The site on this target, an archaeal VRR-NUC domain-containing protein, posed a largely polar problem. Its loops and short helices offered lysines, tyrosines and exposed backbone, groups that give up water reluctantly unless a partner supplies well-placed charges and hydrogen bonds.

Target sequence: MIKKNGEEKSSEKSEQGKKNRKSGGIFETKVRQDLEGLGWVVSKWVNTVDFDKEGKIGKIVPAKRKYNPFSKVLTIGTGFPDFVCFKRKFEEDYEVIGLEVKSNGYLDQIEKSMCFWLLENKIFSRILIAKKSKEGKGIEYIDFKEKYNKT

Starting design, a 93-residue minibinder: DARRRAAEIVRRWLAGELSFDDAAEEADELQDSDDPDARRFAALFLELHQVVIENFDIEEADRELREFGRSSGGRFSDADLERRLRAIEAAAQ

Predicted structure:
């Protein structure tokens, strides 16, 4: 039982910091760097999709900010997807995609609904899911529509 | 029917007939179920899968979780899954 001393304080601080940076985890940073190395401009998407009570009519709204009671400041709200990415294809044409970082590659029901809405309304040309992989660079990109279109 | 499918996913996974990854894929299909109990199972199972993927060797964690399930009588309730998820999250932090 060796963890006395400052380890308890360090553990609490580490958990606090991880809660405050949950969306900015190590894997997310790796994904961002990988896409940038492939020529994408990657920017944090700070909007989300808000549905009416019937779940049928959506609109893009800013992500809500969260109040952190420990630091007493507003923090950056969580948007969906995590990133907007764009890259020049040729001449003056750009492809604009959404990217969600999800280590196991599975989206929940609300996230799936938001992705379908964003694609139907042509906000992004594609939405990719970045998951951890045992092969290659450790990242696999899954096209959302290819994965979930047939369900 | 969806509750039966959820119970069968757990049974097959604990018996070693499904890998953790294959069980997660089947659970993902249950997220579209009309049965709220099946959806709750799927959400918990996929959250567990994500925590394991982020923090552990998935094959070793899969084996340990199956051994726990066997010693618990071969079934995971939603409460067992949530308790296990929280224990793994705590151990990973």
């Amino acid at each position: 039982m060796i963890k006395k001393n400052g380890e308890e304080k360090s553990s609490e601080k580490s958990e606090q910091g991880k809660k405050n940076r949950k969306s900015g985890g190590i894997f997310e940073t790796k994904v961002r760097q990988d896409l940038e190395g492939l020529g994408w401009v990657v920017s944090k998407w700070v909007n989300t999709v808000d549905f009416d009570k019937e779940g049928k009519i959506g609109k893009i709204v800013p992500a809500k900010r969260k109040y952190n009671p420990f630091s007493k400041v507003l923090t950056i709200g969580t948007g969906f997807p995590d990133f907007v990415c764009f890259k020049r294809k040729f001449e003056e044409d750009y492809e604009v995609i959404g990217l969600e970082v999800k280590s196991n590659g599975y989206l929940d029901q609300i996230e799936k609904s938001m992705c379908f809405w964003l694609l139907e309304n042509k906000i992004f040309s594609r939405i990719l899911i970045a998951k951890k992989s045992k092969e290659g660079k450790g990242i696999e990109y899954i096209d959302f529509k290819e994965k979930y279109n047939k369900t | 029917d969806a509750r039966r499918r959820a119970a069968e996913i757990v049974r097959r996974w604990l018996a070693g007939e499904l890998s953790f990854d294959d069980a997660a894929e089947e659970a993902d299909e249950l997220q579209d179920s009309d049965d709220p109990d099946a959806r709750r199972f799927a959400a918990l199972f996929l959250e567990l899968h994500q925590v394991v993927i982020e923090n552990f060797d998935i094959e070793e964690a899969d084996r340990e979780l199956r051994e726990f399930g066997r010693s618990s009588g071969g079934r995971f309730s939603d409460a067992d899954l949530e308790r296990r998820l929280r224990a793994i999250e705590a151990a990973a932090q």

The binder's second helix lay against the target's Tyr106, Lys112 and Tyr148, while its third met the target's Ser103 and Asn104. All structures and effects described here were computed, with each effect resting on a prediction model's assessment of the interface, and nothing was measured.

## Trial 1: Positions 25, 53 and 54

The binder received tyrosine in place of Glu25, tryptophan in place of Ile53 and histidine in place of Glu54. Glu25 had hydrogen-bonded to the target's Tyr106, Ile53 had rested against Ser103 and Asn104, and Glu54 had hydrogen-bonded to Ser103. In this binder, the replacements sharply reduced predicted binding. The variant could not be placed reliably. Lost carboxylates or crowding by the new rings may have been responsible.

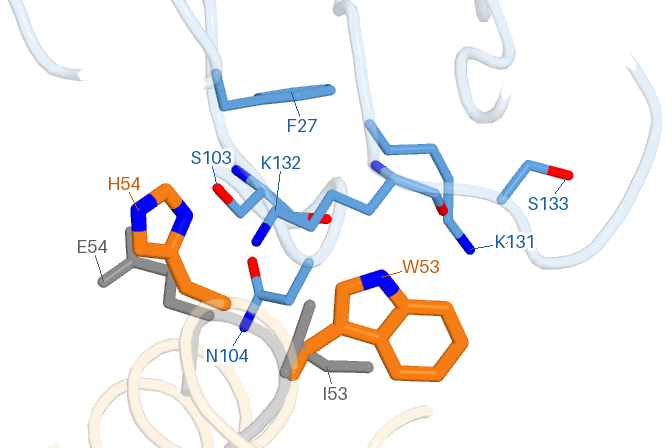
Histidine in place of Glu54 and tryptophan in place of Ile53, overlaid on the earlier pose near Ser103 and Asn104, with old side chains gray, new ones orange and target residues blue. These views use one predicted model apiece and draw its polar contacts as dashes; the text counts only contacts that most of the models share.

## Trial 2: Positions 21, 28 and 50

This trial put methionine in place of Asp21, glutamine in place of Asp28 and leucine in place of Gln50. Asp21 had grazed the target's Tyr106, and Gln50 had touched Asn104. Asp28 had lain against Tyr106, hydrogen-bonded to Tyr148 and formed a salt bridge with Lys112. The variant's predicted engagement with the target faded badly, leaving no dependable pose. Removing acidic groups from a helix facing lysines was one plausible cause.

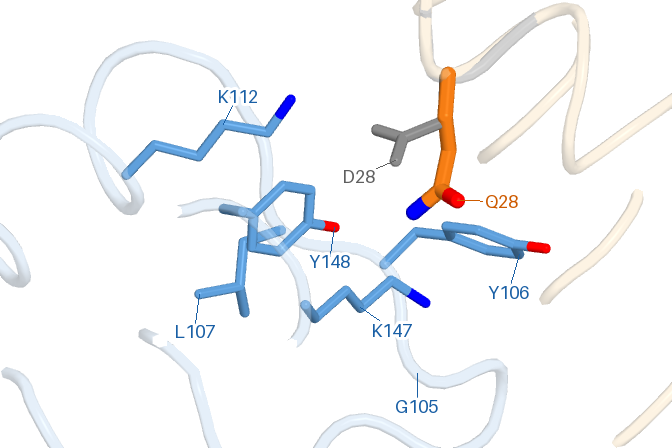
Glutamine in place of Asp28, overlaid on the earlier pose near the target's Tyr106, Lys112 and Tyr148.

## Trial 3: Positions 25 and 32

Lysine went in place of Glu25, a partner of the target's Tyr106, and tyrosine in place of Asp32, which had formed a salt bridge with Lys112. Due to these replacements, the modelled interaction was severely undermined. The binder's position became uncertain. Reversing one negative charge and removing another probably suited this lysine-rich surface poorly.

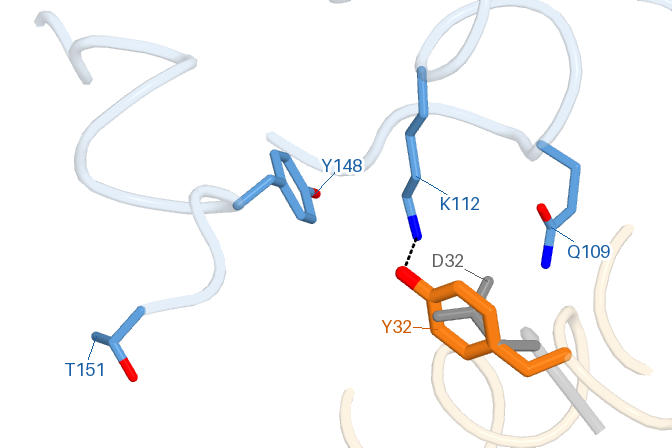
Tyrosine in place of Asp32, with the target's Gln109, Lys112 and Tyr148.

## Trial 4: Positions 46 and 93

The replacements were asparagine in place of Leu46 and tyrosine in place of Gln93. Leu46 had leaned on the target's Tyr106 and hydrogen-bonded through its backbone to Asn104, while the terminal Gln93 had brushed Glu15 and Lys18. This binder was expected to bind far less avidly than the working design. No trustworthy arrangement emerged, perhaps because asparagine offered the tyrosine ring little nonpolar surface.

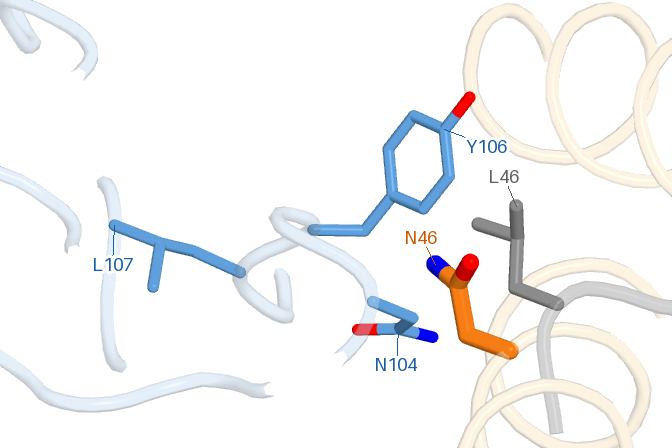
Asparagine in place of Leu46, with the target's Asn104, Tyr106 and Leu107.

## Trial 5: Positions 24 and 31

The binder took valine in place of Ala24, which had sat against the target's Tyr106, and asparagine in place of Gln31, which had hydrogen-bonded to the Leu107 backbone and, through its own backbone, to Gln109. According to the structural model, the pair greatly decreased binding. The complex was too uncertain to inspect. Branched valine may have crowded the ring, or the shorter amide may have fallen short of Leu107.

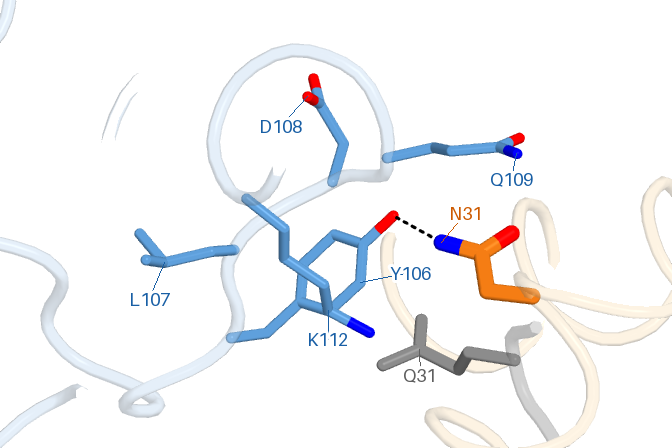
Asparagine in place of Gln31, with the target's Leu107, Asp108 and Gln109.

## Trial 6: Positions 24 and 25

Tyrosine in place of Ala24 and tryptophan in place of Glu25 altered neighboring contacts with the target's Tyr106, one nonpolar and one hydrogen-bonded. Where these replacements were made, predicted affinity fell steeply. The model found no convincing placement. Adjacent aromatic rings may have been too bulky here, and the carboxylate was gone as well.

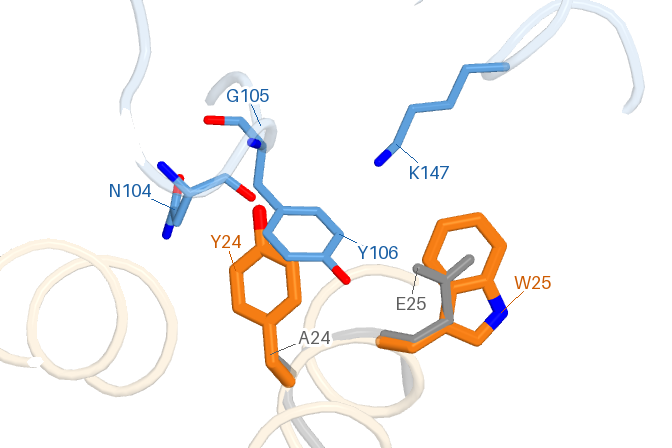
Tyrosine in place of Ala24 and tryptophan in place of Glu25, overlaid on the earlier pose near the target's Tyr106 and Lys147.

## Trial 7: Positions 53 and 88

This trial put tyrosine in place of Ile53, which had rested against the target's Ser103 and Asn104, and valine in place of Ile88, which had no lasting target contact. In this binder, the pair boosted predicted binding, and the variant became the working design. Tyr53 kept the old contacts, reached Lys131 and Lys132, and hydrogen-bonded to the Lys132 backbone. That reach may have outweighed the loss of hydrogen bonds from the binder's Leu46 to Asn104 and Glu54 to Ser103, although Val88, still off the interface, could have contributed.

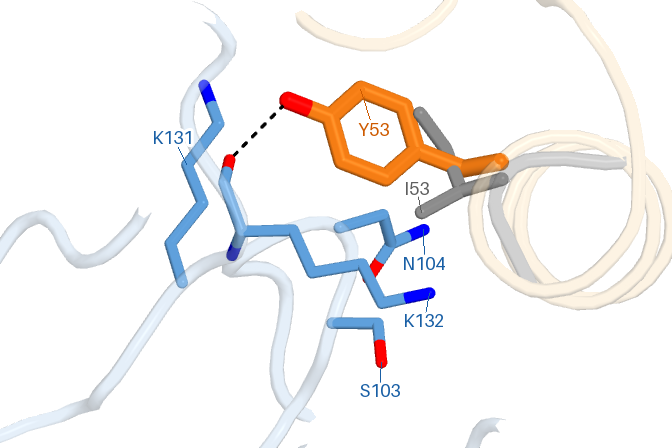
Tyrosine in place of Ile53, with the old binder overlaid on the new pose near the target's Ser103, Asn104, Lys131 and Lys132.

## Trial 8: Positions 31 and 93

Arginine went in place of Gln31, which had bonded to the target's Leu107 backbone and touched Asp108, and proline in place of Gln93, by then without a regular partner. The variant's predicted engagement faded. Arg31 kept the same contacts and Pro93 skimmed Asn20, but the pose shifted. The binder's Asp28 left Tyr148, and Tyr53 traded its side-chain hold on Lys132 for a bond through its own backbone. These losses may have outweighed a restored bond from Leu46 to Asn104 and a new contact from Ile58 to Lys134.

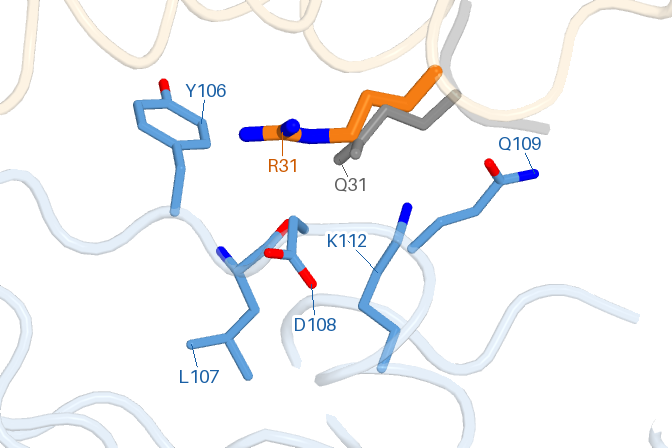
Arginine in place of Gln31, with the target's Leu107, Asp108 and Lys112.

## Trial 9: Positions 43, 53 and 58

The binder received lysine in place of Ala43, valine in place of Tyr53 and valine in place of Ile58. Ala43 had made no stable contact, Tyr53 had spanned the target's Ser103, Asn104, Lys131 and Lys132, and Ile58 had grazed Lys134. Due to these replacements, the modelled interaction was reinforced, and all were carried forward.

Val53 still touched Ser103, Asn104 and Lys132, bonding to the last through its own backbone, while Lys43 and Val58 had no persistent partners. The binder's Glu25 gained a salt bridge with Lys147, and Leu46 regained its bond to Asn104. Contact with Lys132 evidently needed no ring, and the smaller residue may have let both helices seat better.

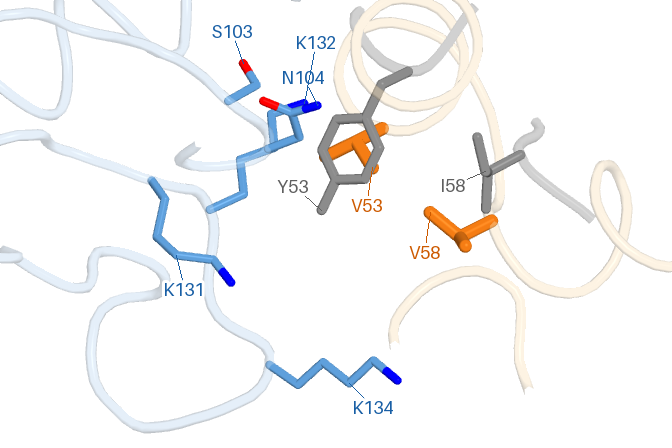
Valine in place of both Tyr53 and Ile58, with the target's Ser103, Asn104, Lys132 and Lys134.

## Trial 10: Positions 50 and 88

The replacements were asparagine in place of Gln50 and serine in place of the noncontacting Val88. Gln50 had touched the target's Lys102, Ser103 and Asn104, hydrogen-bonding to the backbone of the latter pair. This binder was expected to bind more avidly than the working design, and succeeded it. In a shifted pose, Asn50 kept those bonds but rested only against Asn104, and Ser88 stayed off the interface. A shorter amide may have held the loop with less flexibility, though its effect was not isolated.

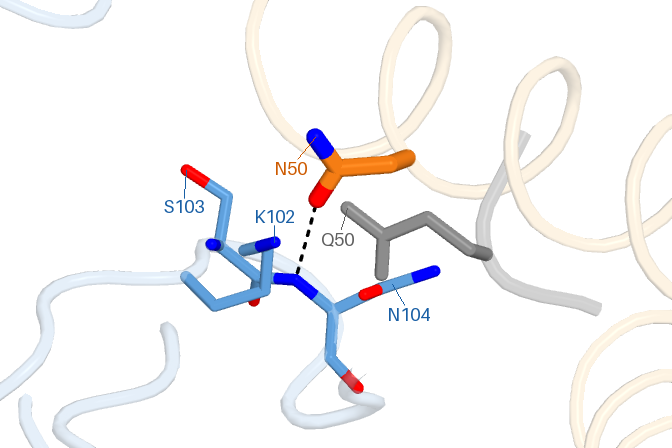
Asparagine in place of Gln50, with the target's Lys102, Ser103 and Asn104.

## Trial 11: Positions 24 and 28

Tryptophan went in place of Ala24 and leucine in place of Asp28. Both old residues had lain against the target's Tyr106, and Asp28 had also hydrogen-bonded to Tyr148. According to the structural model, the pair greatly decreased binding. The binder had no reliable placement. Leucine could not accept the hydrogen bond, and added bulk at position 24 may again have obstructed Tyr106.

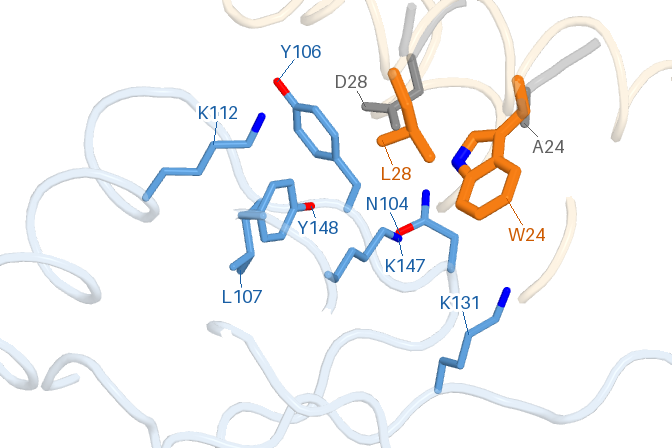
Tryptophan in place of Ala24 and leucine in place of Asp28, with the target's Tyr106, Lys112 and Tyr148.

## Trial 12: Positions 55 and 56

The binder took glycine in place of Asn55, which had brushed the target's Lys22 and Ser23, and leucine in place of Phe56, a loop residue without a consistent partner. Where these replacements were made, predicted affinity dropped sharply. Gly55 skimmed Ser23 and Lys132, and Leu56 met Lys19, but the pose shifted, separating the binder's Glu25 from Lys147 and Gln31 from Gln109. The replacements may have loosened the end of the third helix.

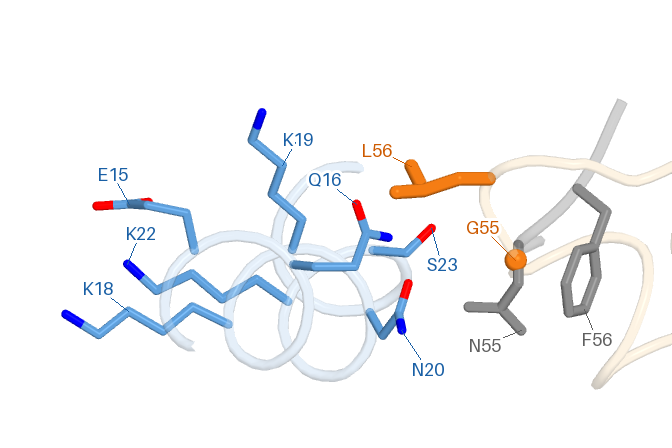
Glycine in place of Asn55 and leucine in place of Phe56, with the target's Lys19, Lys22 and Ser23.

## Trial 13: Positions 31 and 64

This trial put arginine in place of Gln31, which had bonded to the target's Leu107 backbone and touched Gln109, and tyrosine in place of Glu64, which lay off the interface. In this binder, the pair strongly reduced predicted binding. No credible pose resulted. Arginine had also accompanied a decline in trial 8, suggesting that a long cation fitted poorly near the target's Lys112, though it was never tested alone.

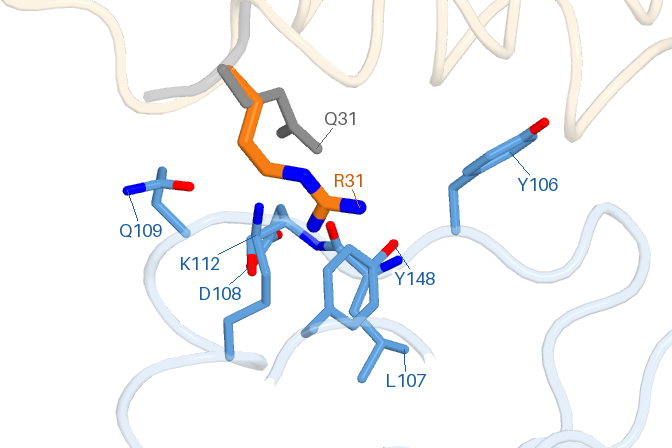
Arginine in place of Gln31, overlaid on the earlier pose near the target's Leu107, Gln109 and Lys112.

## Trial 14: Positions 37 and 55

Glutamate went in place of the noncontacting Asp37, and tyrosine in place of Asn55, which had lightly met the target's Lys22 and Ser23. The variant's predicted engagement remained about steady, and the working design was retained. The pose shifted and Tyr55 settled against Gly24, while Glu37 found no partner. This edge of the site seemed to tolerate a ring without rewarding it.

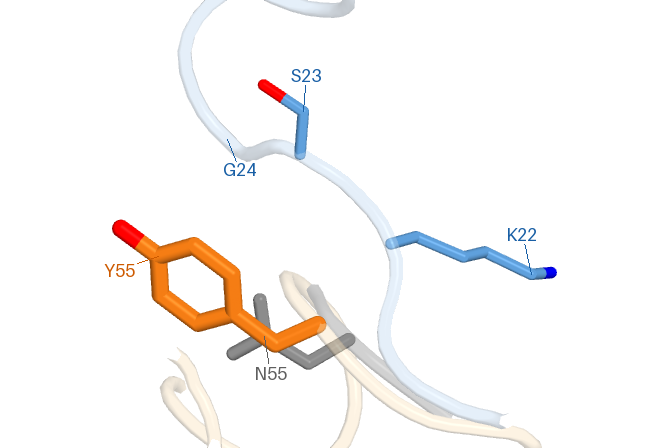
Tyrosine in place of Asn55, with the target's Lys22, Ser23 and Gly24.

## Trial 15: Positions 25 and 92

The binder received tryptophan in place of Glu25 and arginine in place of Ala92. Glu25 had hydrogen-bonded to the target's Tyr106 and paired with Lys147, while Ala92 had grazed Lys22. Due to these replacements, the modelled interaction was heavily undermined. Trp25 kept only its backbone bond to Tyr106, and Arg92 brushed Asn20. In the shifted pose, the binder's Gln31 left Gln109 and Asp21 gained a salt bridge with Lys134, which apparently could not make up for the missing Glu25 carboxylate.

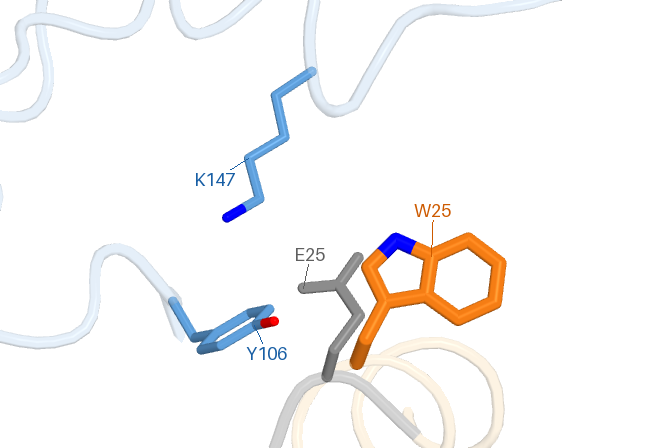
Tryptophan in place of Glu25, with the target's Tyr106 and Lys147.

## What the target favored

The best design came from trial 10 and carried Lys43, Asn50, Val53, Val58 and Ser88. It was predicted to bind far better than the start, through a confidently modelled interface.

Final design: DARRRAAEIVRRWLAGELSFDDAAEEADELQDSDDPDARRFAKLFLELHNVVVENFDVEEADRELREFGRSSGGRFSDADLERRLRASEAAAQ

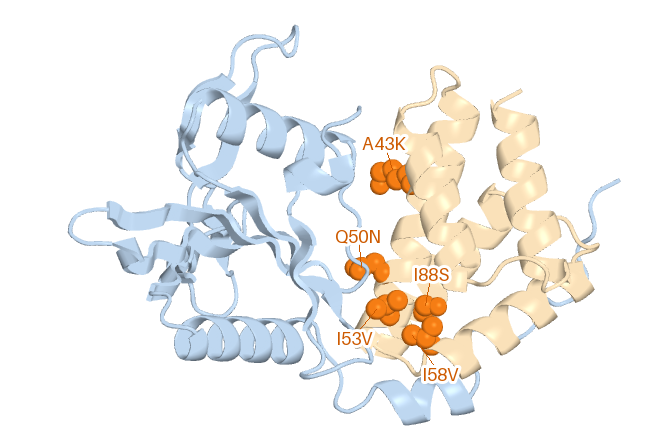
The final complex, with the target pale blue, the binder pale orange and side chains that differ from the start as orange spheres.

Because replacements always came in groups, preferences at single positions remained inferences. On the binder's second helix, the predictions favored a small Ala24 against the target's Tyr106 and acidic residues beside it: Glu25 for Tyr106 and Lys147, Asp28 for Tyr148, and Asp32 for Lys112. Gln31 supplied a neutral amide long enough to reach the Leu107 backbone.

On the third helix, they favored nonpolar Leu46 against the target's Tyr106 and a short amide, Asn50, for the backbone of Ser103 and Asn104. Compact Val53 touched that loop and Lys132, although tyrosine had also served. His49, never varied, hydrogen-bonded to Asn104, and Glu54 bonded to the backbone of Gly24 and, through its own backbone, to Lys132.

The predictions argued against enlarging Ala24, removing the second helix's interface carboxylates, putting arginine or asparagine in place of Gln31, making position 46 polar, or combining glycine at 55 with leucine at 56.